A binder for this SiaC family regulatory phosphoprotein domain-containing protein from Cytophagales faces a mixed surface of helices and loops, where aromatic and aliphatic side chains lie beside acidic ones. It must cover the nonpolar patches without stranding polar groups away from water. All structures and binding effects here are computed, not measured.

Target sequence: MKNIFLEETDDGPQLNFNFNDGVFEVKGTSMPEHPDEYYREVLTHLQIYVDDPTASKTTMVFKFLYFNTGTNPIIMRLLETLEKLMDKSHKVEVQWVYEHDDMDMKEVGEYFNALTQLDIKLFPIESID

Starting binder, a nanobody: QVKLQESGGGLVQPGESLTLSCAVSVRDIEKFVLGWYRQAPGKQREMVASIFSRGFPFYLDSVKGRFTVSRDNTKNTVKLQMNSLKPEDTAIYYCNAFDIKKSSASKYWGQGTQVTVSS

This is the structural model for those sequences.
């Protein structure tokens, strides 16, 4: 399965999905006009990956500076897809990285953690470049 | 216990508007994510709109631009302004309050209010 790297744009975050290592990262600002199209490839490939994972463990990292309401269903689909790995006794770690003074982003991370069976770990940092 | 009471449902024509309101009986409403879910016959309950303690909203894609969620923490209310209503918006609408700071998800539901959009 090919790794996916999509460089950050004005409207969409950097996507770095390494299926060989099971390490997936979303970084930056997400407000694409068509979120389904922006995220289609990573969503499709992640669904294939979780059916027969090639790595021994899986790590998903969210580093949002900002995201609009159109990104919310995308985040839920990513998390729901990862939940399938829990049925396989596969180790899954989800990291929600946020700037320490961004209380809205912190609350959004807590929200997604409460909505899923995944253990979403919250990591405050000084700055997301 | 948290008590939620919806109002404002009814029968309307396509293209018309409704405003749903929910009174949320709590002492500290700011600690809750508030919102609206709906359930059409034969379908699962789905989130329509949520609004965080500081006013940040989420919307279901199919209602984005037509519906607006708002909250008034001084009146302990959450509202859903529904514009340009379509027959596919027909459902029972439920007010929701979600205390995300507890170890198990503490979701509280109202009894629901019927919205019917006739052709």

Numbering runs sequentially along each chain, without an antibody scheme. Initially, the binder's CDR2 loop lies against target F67, T69 and the helix bearing E107, V108 and Y111, while CDR1 touches Y111 and CDR3 reaches toward L115. Changes always refer to binder positions.

## Variant 1

When P to A at position 57, S to R at 103 and S to L at 104 are modeled together, the complex is stabilized. Neither CDR3 serine had a steady contact. Now R103 hydrogen-bonds to the backbone of target Q117 and L118, while L104 packs against Q117 and pairs its backbone with A114. Position 57 still only grazes target T69. The longer CDR3 contact plausibly explains the gain, though no change is isolated. All three enter the current lead.

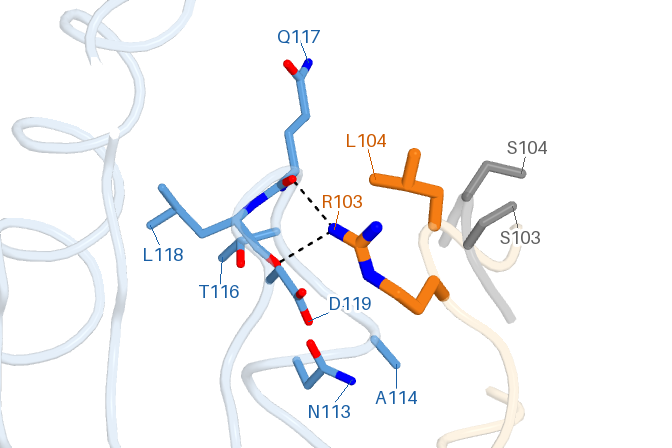
S to R at 103 and S to L at 104 near target A114, Q117 and L118, with old side chains gray, new ones orange and target residues blue. The close-ups each come from a single predicted structure, whose polar contacts are dashed; the text goes by what most predictions agree on, which may be fewer bonds.

## Variant 2

The predicted effect on affinity of F to L at position 58 is beneficial. The CDR2 phenylalanine touched target F67, T69, N72 and V108; leucine touches only Y66 and F67. Binder framework residue M47 now packs against T69 and N72 and makes a backbone hydrogen bond to T69, suggesting that the smaller side chain lets it approach. This becomes the current lead.

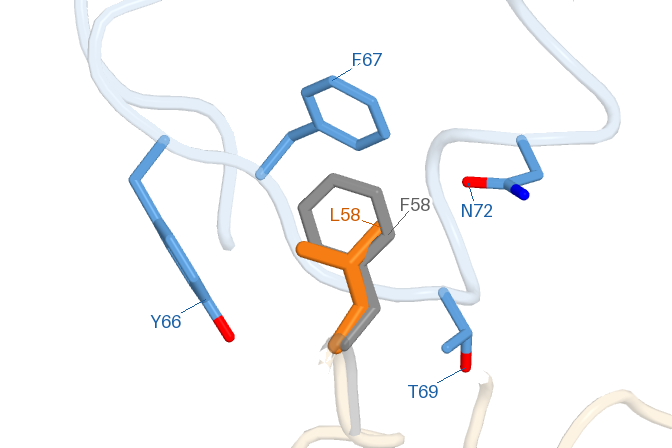
F to L at 58 beside target Y66, F67, T69 and N72.

## Variant 3

If R to V at position 54, L to N at 58 and I to T at 100 are introduced, the predicted verdict is severe impairment. No reliable pose emerges. Valine cannot keep R54's salt bridge to target D104, and polar side chains replace nonpolar ones that lay against target Y66, F67 and Y111. Any of these could matter.

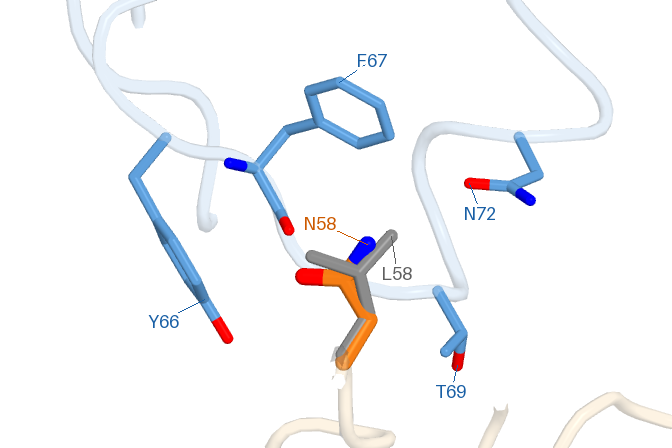
L to N at 58, overlaid on the earlier pose, near target Y66 and F67.

## Variant 4

Changing F to Y at position 52 yields a binder predicted to grip about as firmly as the current lead. Either ring rests on target E107, V108 and Y111, so the hydroxyl seems tolerated without adding much. The lead keeps F52.

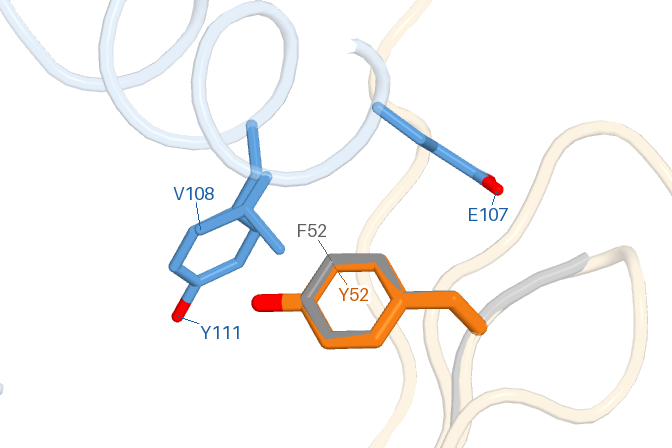
F to Y at 52 against target E107, V108 and Y111.

## Variant 5

When F to L at position 52, R to K at 54 and L to T at 104 are modeled, the complex is greatly destabilized. Its arrangement is uncertain. Lysine preserves the charge, but the other changes shrink side chains that covered the target helix and target L115 and T116, possibly costing buried surface.

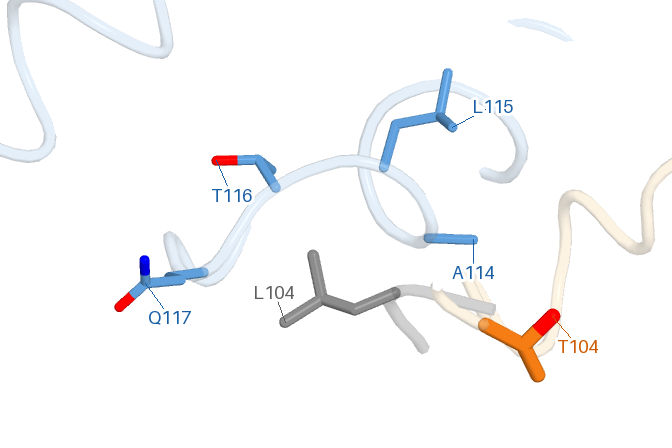
L to T at 104, overlaid on the earlier pose, near target A114 to Q117.

## Variant 6

Combining R to H at position 54, F to L at 98 and R to Y at 103 has a strongly detrimental predicted effect on affinity. The binder cannot be placed with confidence. It gives up the arginines that reached target D104 and the T116 to L118 backbone, plus a ring against target Y111, A114 and L115. These losses cannot be separated.

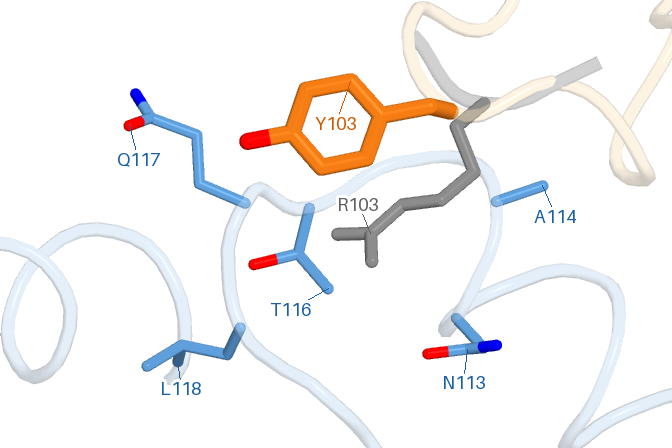
R to Y at 103, overlaid on the earlier pose, near target T116 to L118.

## Variant 7

If Y to W at position 59 is introduced, binding is expected to suffer. Tyrosine paired its backbone with target T69; tryptophan retains a backbone hydrogen bond and adds packing there. However, binder M47 loses its contacts with T69 and N72, so the larger ring may disturb the neighboring fit. Y59 stays.

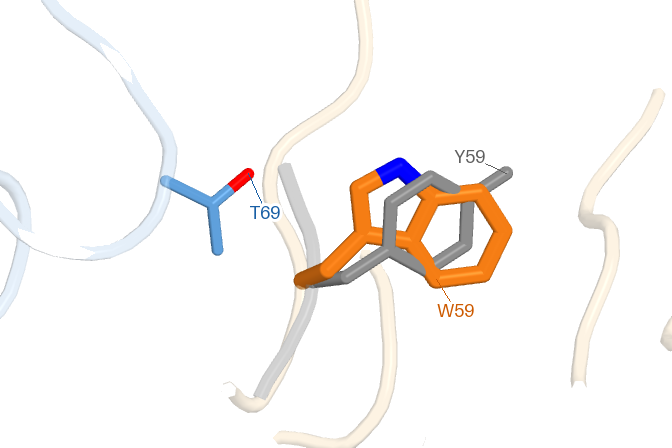
Y to W at 59 beside target T69.

## Variant 8

Changing S to E at position 53, Y to Q at 59 and K to V at 107 yields a much weaker predicted grip. No dependable pose is found. Binder S53 hydrogen-bonded to target E107, so glutamate would plausibly face a like charge. The changes at 59, beside target T69, and at the barely engaged 107 may also contribute.

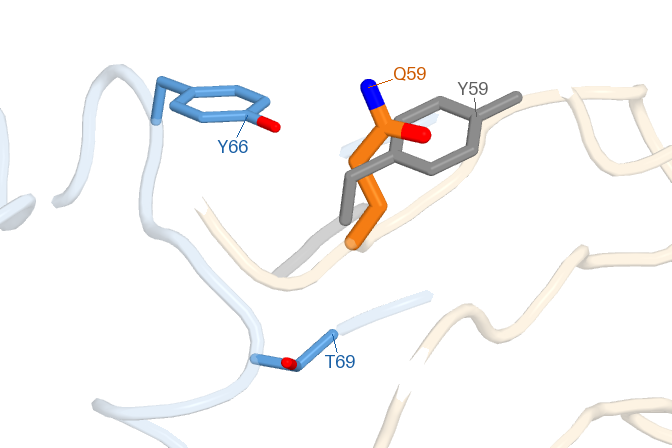
Y to Q at 59, overlaid on the earlier pose, near target Y66 and T69.

## Variant 9

When I to W at position 100, K to W at 102 and R to Y at 103 are modeled, the complex is sharply destabilized. The pose is unresolved. Three aromatics may crowd CDR3 where I100 fitted against target E107 and Y111 and K102 brushed A114, and tyrosine lacks arginine's multiple hydrogen-bond donors.

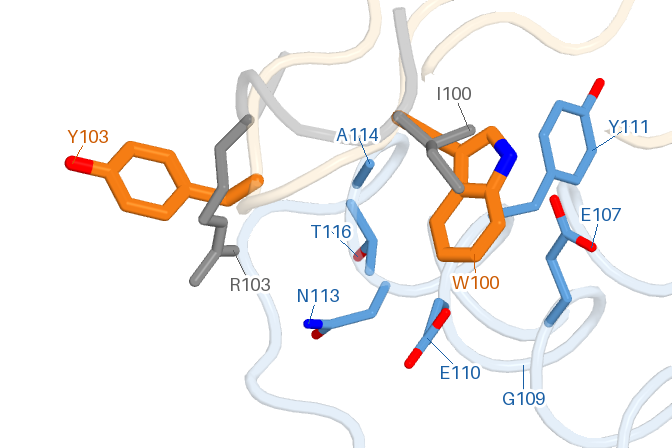
I to W at 100 and R to Y at 103, overlaid on the earlier pose, near target E107, Y111 and T116.

## Variant 10

The expected effect on affinity of F to V at position 56 is strongly detrimental. Phenylalanine spanned target Y66, D104 and V108, whereas valine reaches only D104. Binder M47 also loses its contacts. This single change suggests that the ring's reach helps seat the surrounding interface.

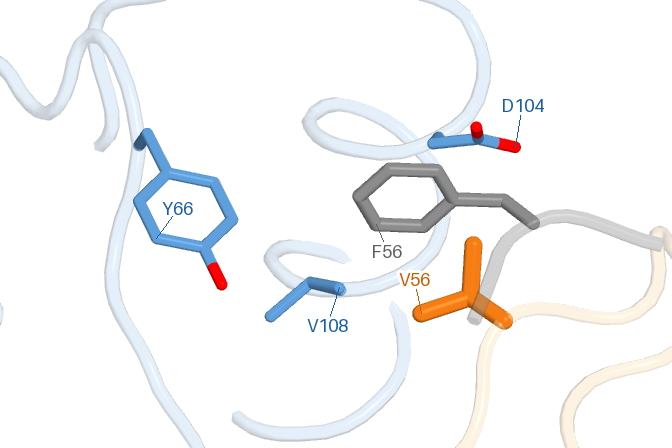
F to V at 56 among target Y66, D104 and V108.

## Variant 11

If S to Y at position 53, L to A at 58 and Y to S at 59 are introduced, the computed verdict is major impairment. No convincing pose results. Tyrosine may be too bulky beside target E107, while alanine would cover little of target Y66 and F67, and serine removes the ring near T69.

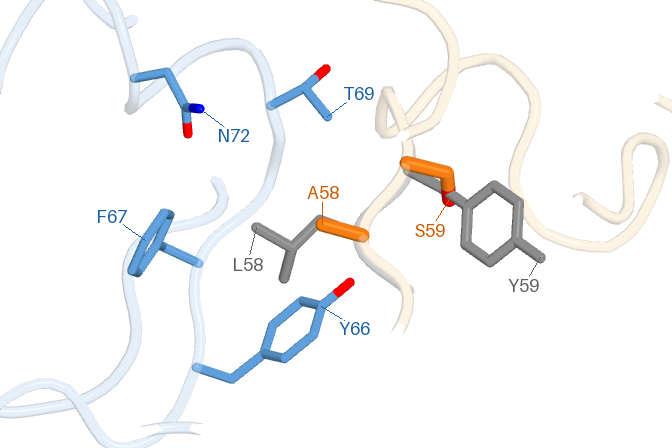
L to A at 58 and Y to S at 59, overlaid on the earlier pose, near target Y66, F67 and T69.

## Variant 12

Changing R to H at position 54, F to V at 98 and K to W at 107 yields a binder predicted to hold far less firmly. H54 merely brushes target E107, abandoning M103 and the D104 salt bridge. V98 keeps target Y111 but loses A114 and L115. New contacts from binder W107 to L115 and binder A105 to A114 apparently cannot compensate.

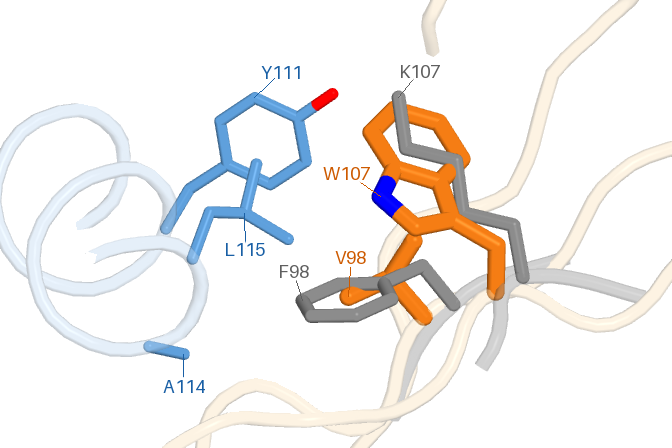
F to V at 98 and K to W at 107 near target Y111, A114 and L115.

## Variant 13

When S to D at position 53, L to I at 58 and R to T at 103 are modeled, the complex is heavily destabilized. Its geometry is unreliable. An acid again replaces the partner of target E107, isoleucine alters the shape offered to Y66 and F67, and threonine is probably too short for arginine's hydrogen bonds.

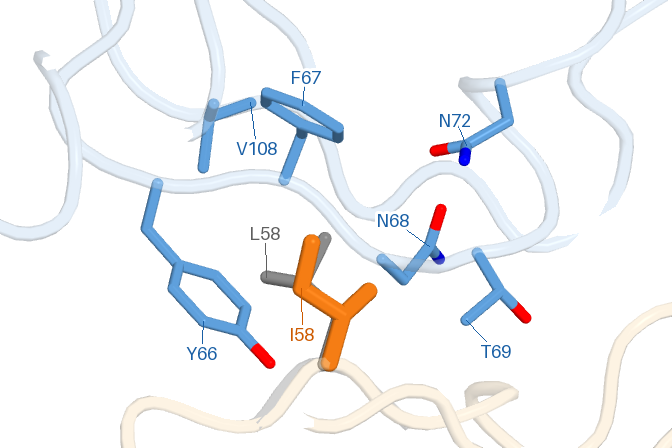
L to I at 58, overlaid on the earlier pose, near target Y66 and F67.

## Variant 14

Together, L to R at position 58, Y to H at 59 and K to S at 107 are predicted to be very detrimental to affinity. No trustworthy pose appears. A charge against target Y66 and F67 is a plausible liability, although the other changes are not cleared.

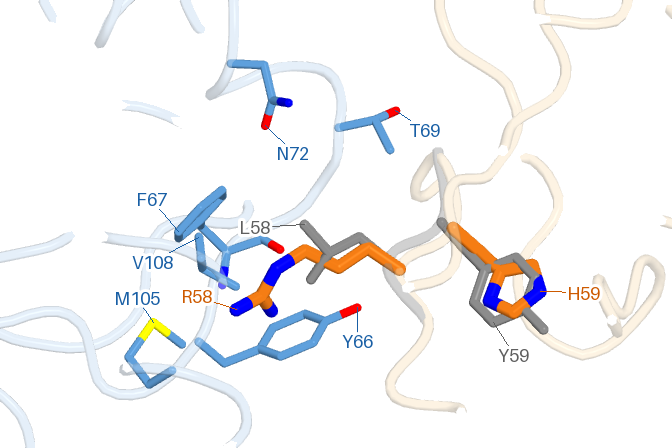
L to R at 58 and Y to H at 59, overlaid on the earlier pose, near target Y66, F67 and T69.

## Variant 15

If F to L at position 52, L to V at 58 and Y to H at 59 are introduced, the predicted verdict is impairment. The binder shifts. L52 keeps the same helix partners, but V58 leaves target Y66 and F67 for Y111, and H59 and binder M47 lose hold of T69. Release from this target loop may explain the decline.

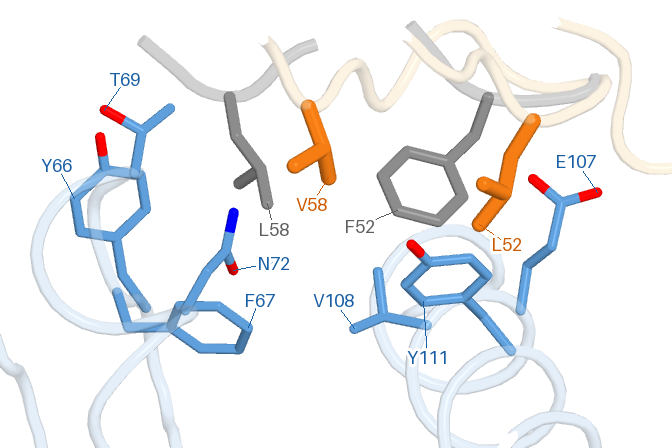
F to L at 52 and L to V at 58 near target Y66, F67, V108 and Y111.

## Variant 16

Changing S to T at position 53, L to F at 58 and Y to F at 59 yields a much looser predicted grip. T53 preserves the hydrogen bonds to target E107. F58 trades target Y66 for V108, F59 barely reaches T69, and binder M47 loses its T69 hydrogen bond and N72 packing. This is consistent with the earlier preference for leucine at 58.

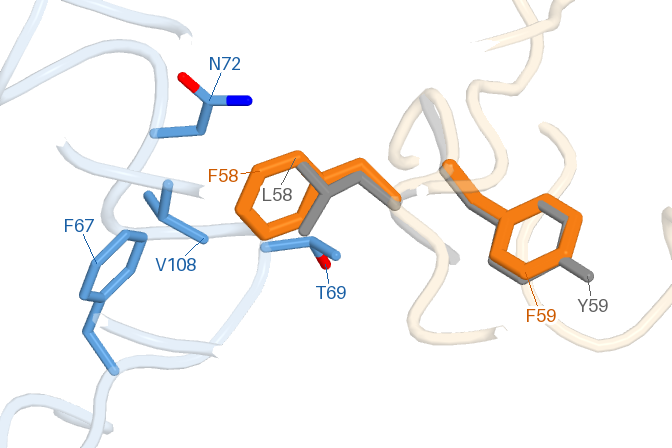
L to F at 58 and Y to F at 59 near target F67, T69 and V108.

## Variant 17

When F to Y at position 52, F to I at 98 and K to H at 107 are modeled, the complex is stabilized. Y52 keeps its partners, and position 107 still only grazes the target. I98 retains target Y111 and L115 but leaves A114, where binder A105 gains packing and a backbone hydrogen bond. Since Y52 alone was neutral, the CDR3 changes may matter more, although variant 12 shows that the A105 contact is insufficient by itself. All three enter the current lead.

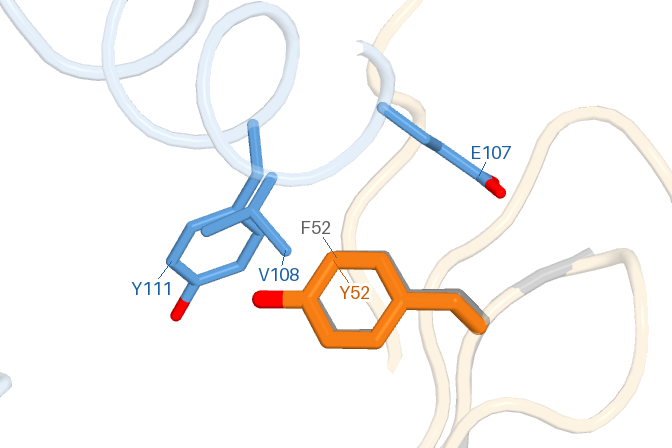
F to Y at 52 against target E107, V108 and Y111.

## Variant 18

The computed effect on affinity of V to P at position 33, I to T at 100 and A to S at 105 is strongly detrimental. P33 in CDR1 still touches target Y111, but T100 keeps only Y111, losing E107 and E110, and S105 lets go of A114. The thinner CDR3 contact is a likely cause.

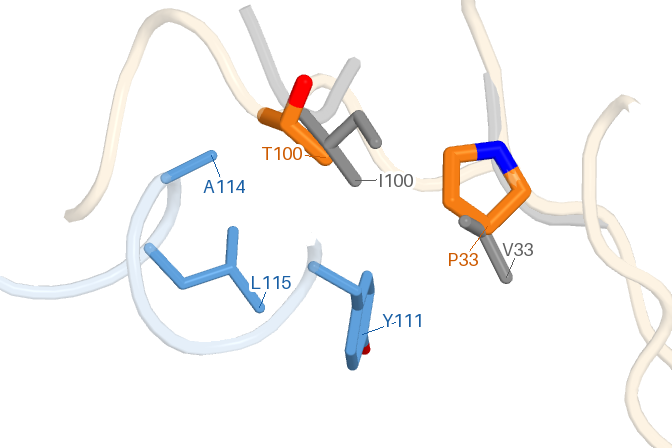
V to P at 33 and I to T at 100 near target Y111, A114 and L115.

## What the predictions favor

Variant 17 is the best design, carrying the changes from variants 1 and 2, and is predicted to bind far better than the starting nanobody.

Final sequence: QVKLQESGGGLVQPGESLTLSCAVSVRDIEKFVLGWYRQAPGKQREMVASIYSRGFALYLDSVKGRFTVSRDNTKNTVKLQMNSLKPEDTAIYYCNAIDIKKRLASHYWGQGTQVTVSS

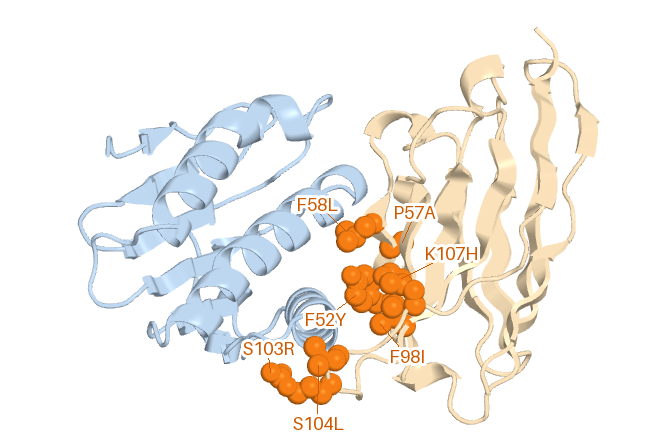
The final complex, with the target pale blue, the binder pale orange and side chains that differ from the start as orange spheres.

The predictions favor nonpolar cover for target V108, Y111 and L115, supplied by binder V33, I98, I100 and either F or Y at 52. Near target Y66 and F67, single changes support phenylalanine at 56, leucine at 58 and tyrosine at 59, an arrangement that keeps binder M47 against target T69 and N72.

Evidence elsewhere comes from combined changes and is less certain. It favors a small hydroxyl at 53 for target E107, arginine at 54 near M103 and D104, and R103, L104 and A105 along target A114 to Q117. Binder K101, never changed, pairs with target E110. The predictions discourage shrinking F56, enlarging 58 or 59 and, more tentatively, placing acids at 53, polar groups at 58 or 100, or clustered aromatics in CDR3.